Target, a DUF4398 domain-containing protein: MAGDVKNESSVHVALMLYKARALRTLGLNTAAREVLTAALRKKRGRSEELLRALRYERACLYEDLGQHRRARSEFEKLYAEAPDYEDVAKRLGL

Starting binder, a nanobody (VHH): EVQLVESGGGLVQPGGSLRLSCAASGFTLRFNPVGWFRQAPGQEREFVALIGGYGGRTDYSDSAKGRFTISRDNAKNTVYLQMNSLKPEDTGVYFCAAAVISSRLRDASSYNYWGQGTQVTVSS

The site is mostly helical. In the binder's first binding loop, CDR1, Phe31 lies against target Arg21 and Arg24. In CDR2, Tyr54 reaches target Arg24, Glu57 and Cys60. CDR3 covers a nonpolar patch around target Ala14, Leu17 and Leu50 and hydrogen-bonds to the target loop carrying Tyr85 and Glu86.

All structures and outcomes here are computed predictions, not laboratory measurements. Numbering is sequential along each chain rather than by an antibody scheme. Each step mutates the parent, meaning the best design so far.

## Step 1

Problem: What does p.Phe31Ile + p.Ala99Ser do in CDR1 and CDR3?

Solution: The pair is predicted to be severely damaging. Phe31 rests on target Arg21 and Arg24, while Ala99 only grazes that Arg21. The variant cannot be placed reliably, perhaps because arginines favor a flat ring, though neither mutation is isolated.

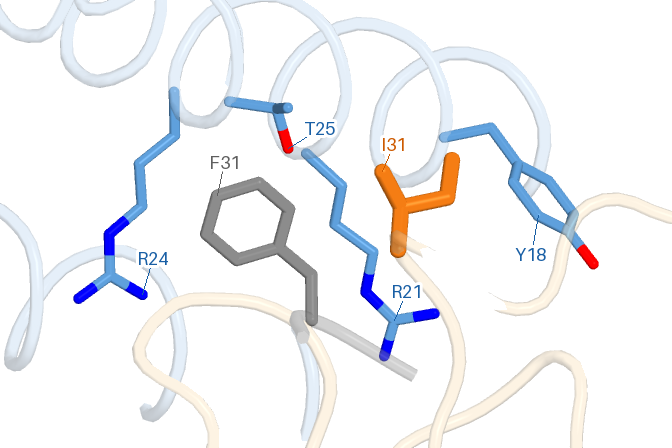
Close-up of p.Phe31Ile, old side chain gray and new orange, with target Tyr18, Arg21, Arg24 and Thr25 in blue. Here and below, any dashes link polar atoms that lie close in one sampled model; a bond that most other predictions lack is treated as absent in the text.

## Step 2

Problem: How does p.Ser102Arg + p.Arg104His fare in CDR3?

Solution: It is predicted to be highly damaging, leaving no dependable binding mode. The parent's Ser102 hydrogen-bonds to target Tyr85 and Glu86, whereas Arg104 hardly meets target Glu49. Crowding at position 102 is one possible cause.

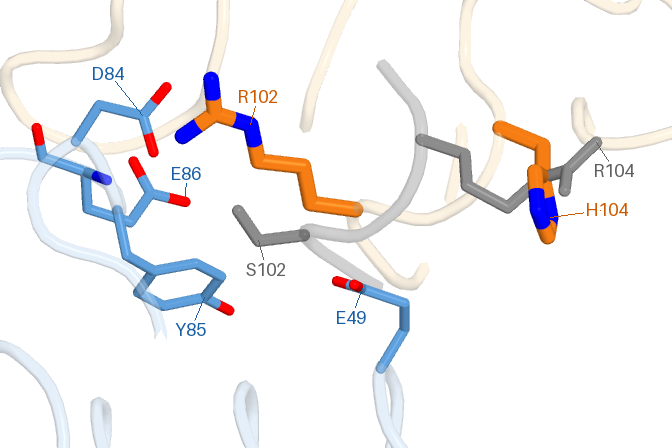
Mutations p.Ser102Arg + p.Arg104His with target Glu49, Tyr85 and Glu86.

## Step 3

Problem: What follows from p.Phe31Val + p.Gly55Arg, in CDR1 and CDR2?

Solution: The combination is predicted to be severely damaging. It removes the ring lying on target Arg21 and Arg24 and adds bulk where Gly55 brushes target Asp87. No trustworthy complex emerges, and either change could be responsible.

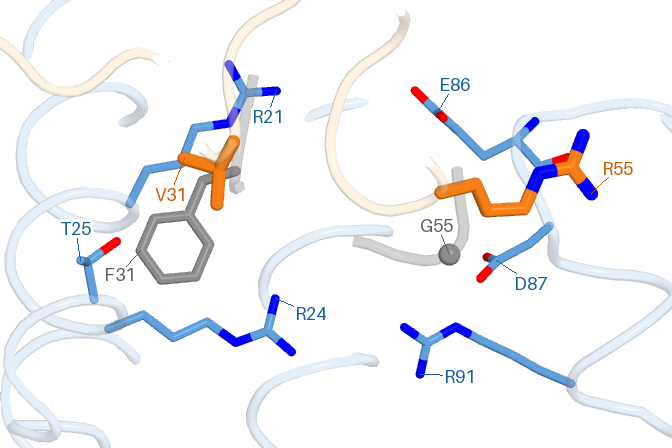
Mutations p.Phe31Val + p.Gly55Arg with target Arg21, Arg24 and Asp87.

## Step 4

Problem: How does CDR1 take p.Phe31Glu + p.Pro33Tyr?

Solution: Together these are predicted to be highly damaging, with the binder's placement uncertain. Glutamate could complement the target arginines, but it gives up Phe31's broad packing surface. Pro33 has no steady target contact, yet replacing it may reshape the loop.

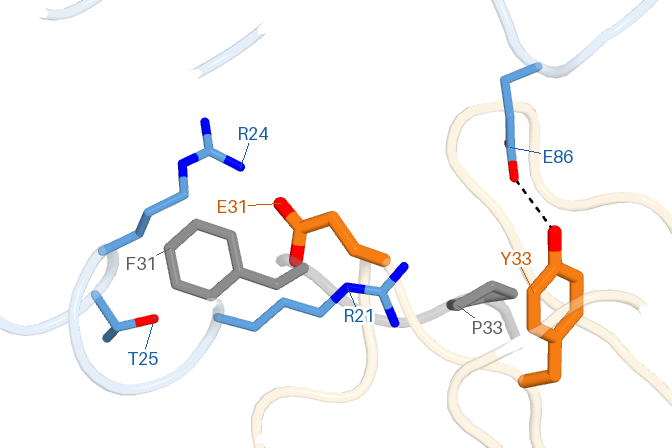
Mutations p.Phe31Glu + p.Pro33Tyr with target Arg21, Arg24 and Glu86.

## Step 5

Problem: What happens when p.Tyr54Glu puts an acid in CDR2?

Solution: This mutation is predicted to be severely damaging, and no convincing complex forms. Tyr54 hydrogen-bonds to target Arg24 and Glu57 and packs against both and Cys60. Glutamate would probably be repelled by that Glu57.

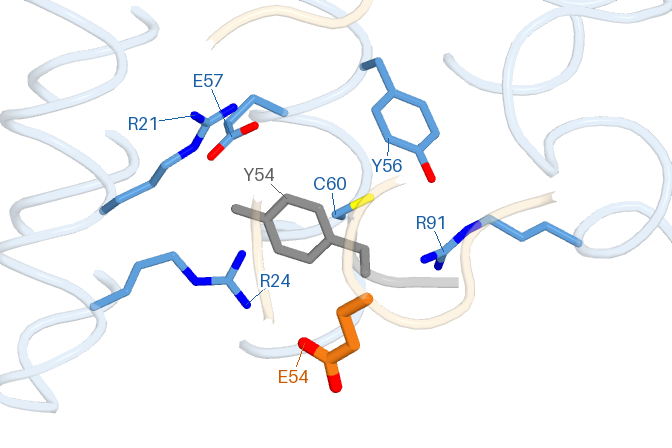
The p.Tyr54Glu variant laid onto the parent's pose, with target Arg24, Glu57 and Cys60.

## Step 6

Problem: What happens when p.Asn32Trp puts a large ring in CDR1?

Solution: It is predicted to be advantageous and is carried forward. Asn32 only skims target Arg21, but Trp32 packs against target Tyr18 and Arg21, and binder Ala99 gains a backbone hydrogen bond to that arginine. The indole likely covers surface that asparagine cannot reach.

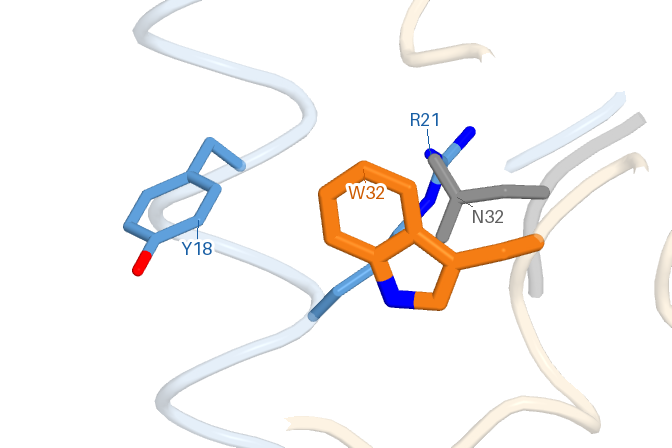
Mutation p.Asn32Trp with target Tyr18 and Arg21.

## Step 7

Problem: How does p.Gly56Asn, in CDR2, compare with the parent?

Solution: The change is predicted to be damaging. Gly56 lightly touches target Asp87, while Asn56 finds no lasting partner, and binder Arg30 loses a salt bridge to target Asp64. The loop may need glycine's flexibility.

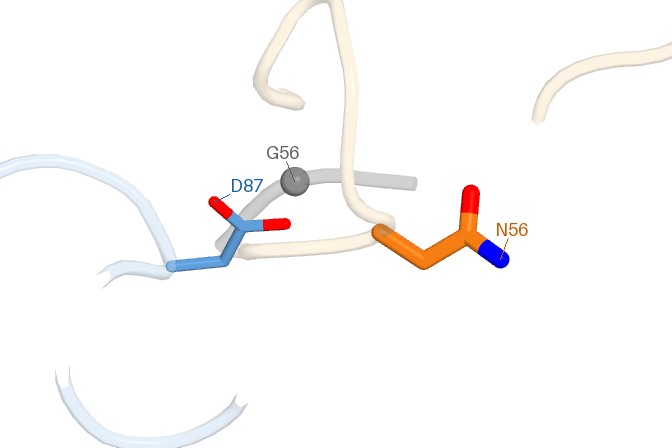
Mutation p.Gly56Asn with target Asp87.

## Step 8

Problem: What does p.Leu105His do in CDR3?

Solution: It is predicted to be tolerated, with no real gain, so the parent stays. Leu105 scarcely reaches target Glu86 and His105 holds no contact, suggesting a peripheral position. Binder Ala99 and Ser102 lose backbone hydrogen bonds and Ile101 leaves target Leu50, without evident cost.

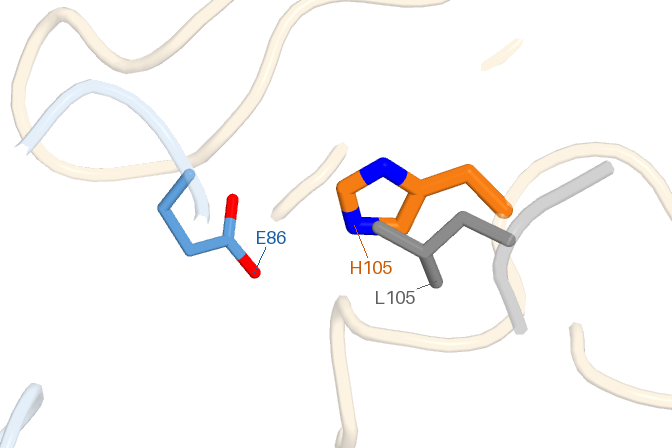
Mutation p.Leu105His with target Glu86.

## Step 9

Problem: What comes of p.Tyr54Val + p.Val100Gln, in CDR2 and CDR3?

Solution: The pair is predicted to be highly damaging, with no reliable placement. Valine cannot reproduce Tyr54's hydrogen bonds to target Arg24 and Glu57, and glutamine brings a polar group where Val100 meets nonpolar target Ala14 and Leu17. Both may contribute.

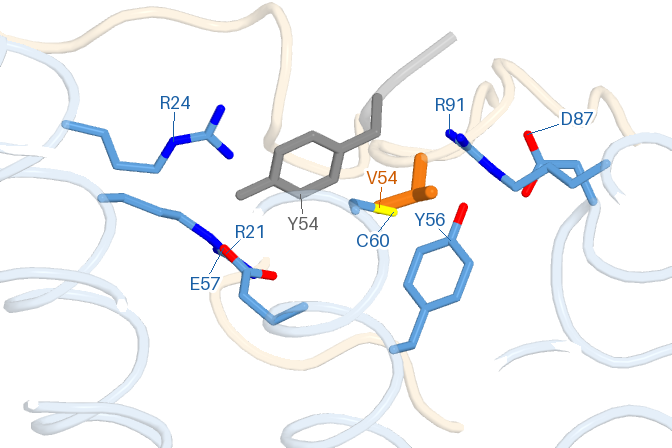
Mutation p.Tyr54Val laid onto the parent's pose, with target Arg24, Glu57 and Cys60.

## Step 10

Problem: How does p.Arg30Asn + p.Ser102Thr fare in CDR1 and CDR3?

Solution: It is predicted to be severely damaging. Arg30 pairs with target Asp64, despite sitting near the like-charged target Arg24, and Ser102 bonds to target Tyr85 and Glu86. Threonine's extra methyl may not fit, but there is no dependable complex to confirm this.

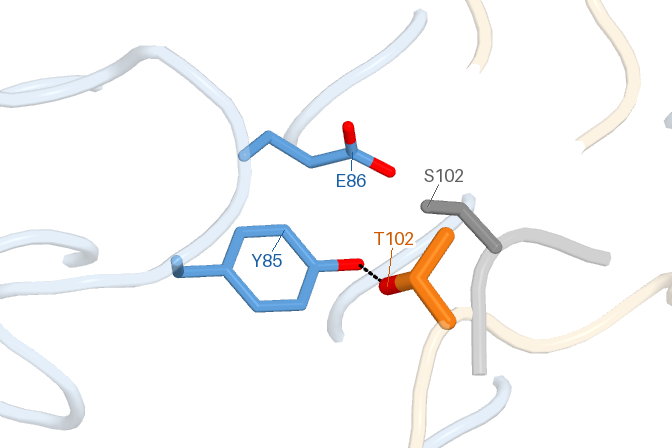
Mutation p.Ser102Thr with target Tyr85 and Glu86.

## Step 11

Problem: How does CDR2 take p.Gly53Ser + p.Tyr54Gln?

Solution: This pair is predicted to be advantageous and enters the parent. Where Gly53 merely grazes target Tyr56, Ser53 makes backbone and side-chain hydrogen bonds to target Glu86. Gln54 keeps tyrosine's bonds to target Arg24 and Glu57 and lies against target Tyr56 and Cys60, so a neutral amide seems a workable substitute. The gains apparently outweigh lost contacts, including backbone bonds to target Arg21 and Arg91.

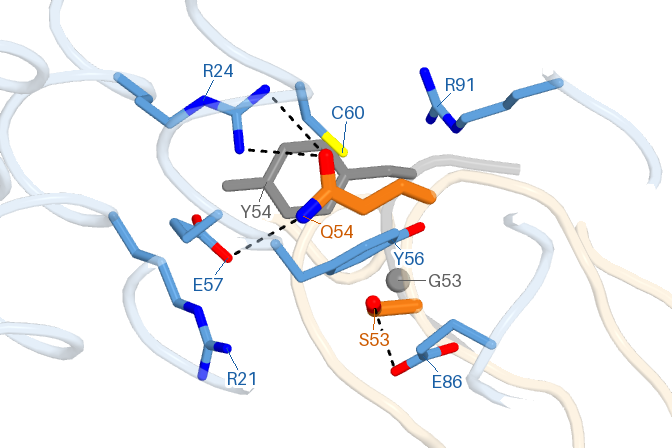
Mutations p.Gly53Ser + p.Tyr54Gln with target Arg24, Tyr56, Glu57 and Glu86.

## Step 12

Problem: What does p.Ser102Glu do in CDR3?

Solution: It is predicted to be highly damaging. Serine's hydrogen bond to target Glu86 gives way to two neighboring negative charges, and binder Ser53 loses both bonds to the same residue. Repulsion and bulk probably outweigh a new backbone bond to target Tyr85.

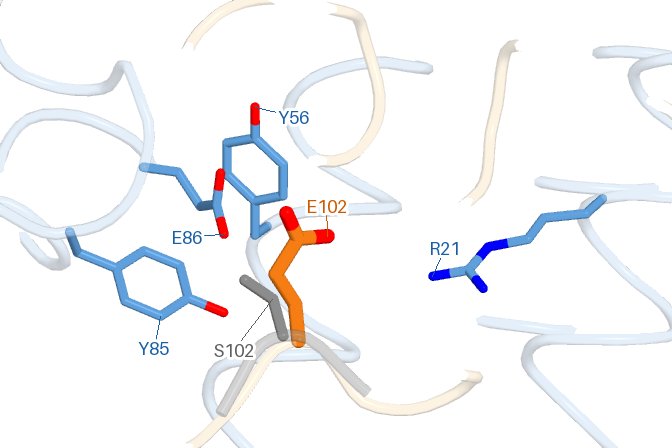
Mutation p.Ser102Glu with target Tyr85 and Glu86.

## Step 13

Problem: What about the uncharged p.Ser102Ile?

Solution: This too is predicted to be highly damaging. Ile102 packs against target Tyr56 and Glu86 but lacks serine's hydrogen bond. Binder Ser53 and Gln54 also lose bonds to target Glu86 and Glu57, respectively. Added packing, here and at binder Ile101, seems a poor exchange for this polar network.

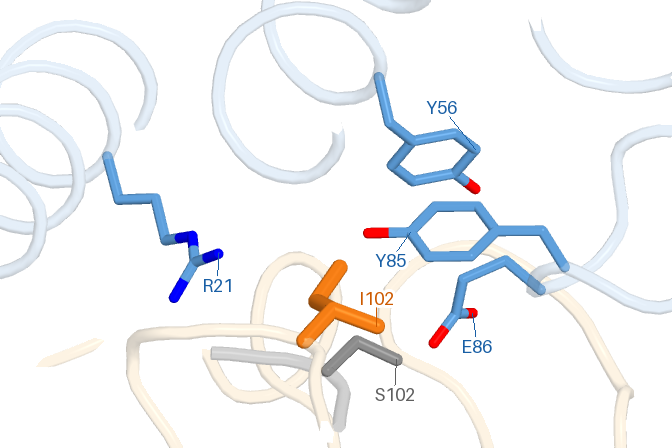
Mutation p.Ser102Ile with target Tyr56 and Glu86.

## Step 14

Problem: What follows from p.Pro33Gly + p.Gly52Ile, in CDR1 and CDR2?

Solution: The combination is predicted to be severely damaging. Both original residues only brush target Glu86. Ile52 now presses against it, but binder Trp32, Gln54 and Arg57 lose packing with target Arg21, Cys60 and Glu86, respectively, suggesting altered loop shapes.

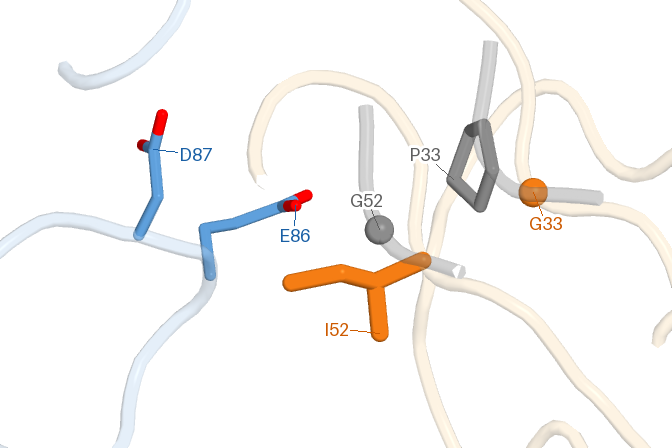
Mutations p.Pro33Gly + p.Gly52Ile with target Glu86 and Asp87.

## Step 15

Problem: How does p.Arg30Lys, in CDR1, compare with the parent?

Solution: The swap is predicted to be tolerated but neutral, and is not kept. Lys30 has no steady contact, giving up both the salt bridge to target Asp64 and the unfavorable closeness to target Arg24. These effects may cancel. Binder Gln54 also slips off target Tyr56.

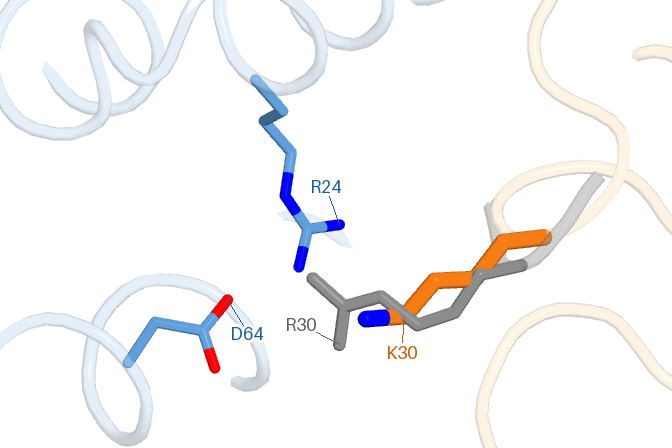
Mutation p.Arg30Lys with target Arg24 and Asp64.

## Step 16

Problem: What comes of p.Ser53Gln + p.Tyr113His, in CDR2 and CDR3?

Solution: The pair is predicted to be advantageous and is carried forward. Gln53 keeps the backbone bond to target Glu86, trades serine's side-chain bond for one to target Glu57, and packs against target Tyr56 and Glu86. Binder Gln54 meanwhile loses its bonds to target Arg24 and Glu57. His113, like tyrosine, packs and hydrogen-bonds with target Tyr18. Glutamine's reach may help, but neither mutation is tested alone.

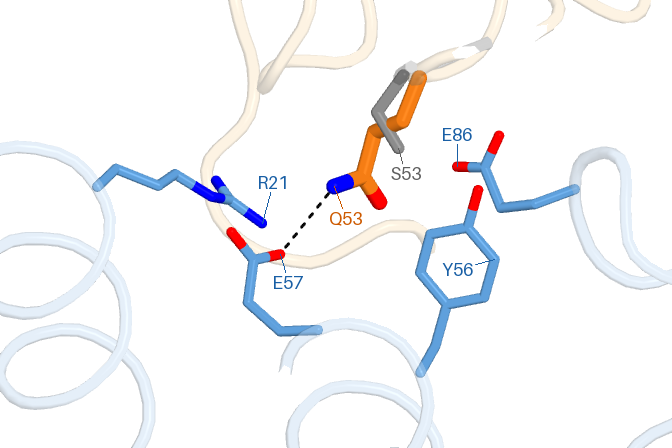
Mutation p.Ser53Gln with target Tyr56, Glu57 and Glu86.

## Step 17

Problem: How does CDR2 take p.Gln53Asn + p.Gln54Phe?

Solution: Together they are predicted to be severely damaging, leaving the binding mode unresolved. The shorter asparagine may fail to span target Glu57 and Glu86, while phenylalanine removes a polar tip beside target Tyr56 and Cys60.

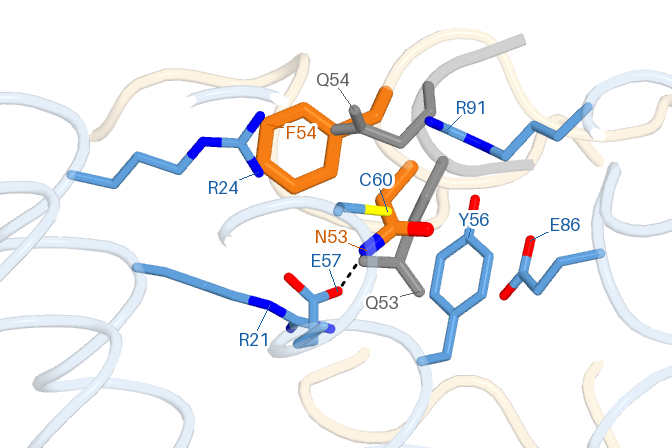
Mutations p.Gln53Asn + p.Gln54Phe with target Tyr56, Glu57, Cys60 and Glu86.

## Step 18

Problem: How does p.Thr28Leu + p.Gln53Leu fare in CDR1 and CDR2?

Solution: It is predicted to be highly damaging. Leu28 replaces a hydrogen bond to target Thr25 with packing. Leu53 lies against target Tyr56, Glu57 and Cys60 but drops glutamine's bonds to target Glu57 and Glu86. Despite new bonds elsewhere, these polar partners seem poorly served by hydrocarbon.

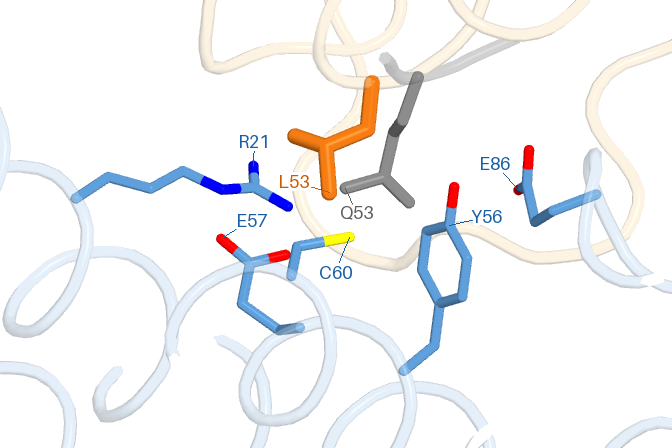
Mutation p.Gln53Leu with target Tyr56, Glu57, Cys60 and Glu86.

## Step 19

Problem: What does p.Ser102Glu + p.Asn112Asp do in CDR3?

Solution: The pair is predicted to be severely damaging. Glu102 gains a salt bridge to target Arg21 but loses serine's bond to target Glu86 and sits near the negative charges of target Glu57 and Glu86. Binder Gln53 also lets go of that Glu86. Position 112 hardly contacts target Tyr18 either way, making Glu102 the likelier cause.

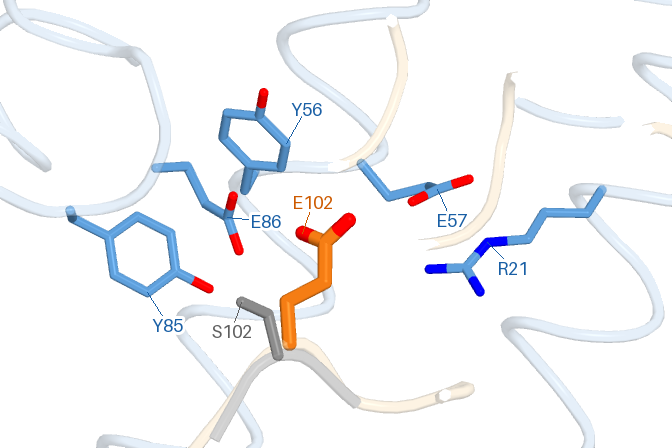
Mutation p.Ser102Glu with target Arg21, Glu57 and Glu86.

## What the target wants

The best design comes from step 16. It carries p.Asn32Trp + p.Gly53Gln + p.Tyr54Gln + p.Tyr113His, a set predicted to be strongly advantageous over the start.

Final binder: EVQLVESGGGLVQPGGSLRLSCAASGFTLRFWPVGWFRQAPGQEREFVALIGQQGGRTDYSDSAKGRFTISRDNAKNTVYLQMNSLKPEDTGVYFCAAAVISSRLRDASSYNHWGQGTQVTVSS

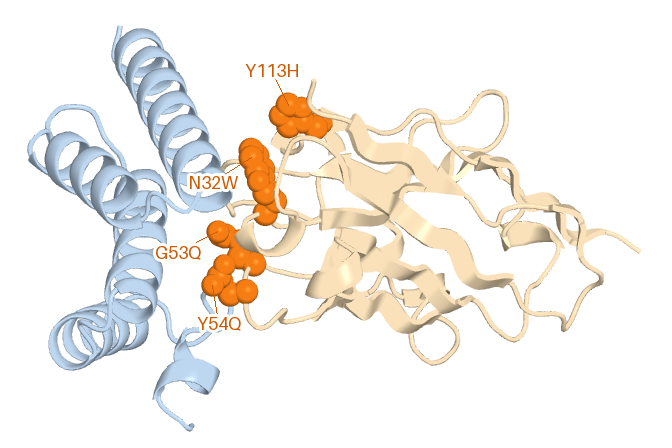
The final complex, target pale blue and binder pale orange, with side chains that differ from the start as orange spheres.

The predictions favor aromatic rings at binder positions 31 and 32, covering target Tyr18, Arg21 and Arg24, although only Trp32's contribution is isolated. At 53 and 54 they favor neutral polar side chains, with two glutamines spanning target Tyr56, Glu57, Cys60 and Glu86. In CDR3, the favored design keeps nonpolar Val100 and Ile101 on the hydrophobic patch, small Ser102 and Ser103 bonded to target Glu86 and Glu49, and a hydrogen-bonding ring at 113 beside target Tyr18.

They argue against acids at binder positions 54 and 102 and against enlarging Ser102. More tentatively, they disfavor trading hydrogen bonds for nonpolar bulk or replacing Pro33 and the glycines at 52, 55 and 56, which may shape the binder's loops.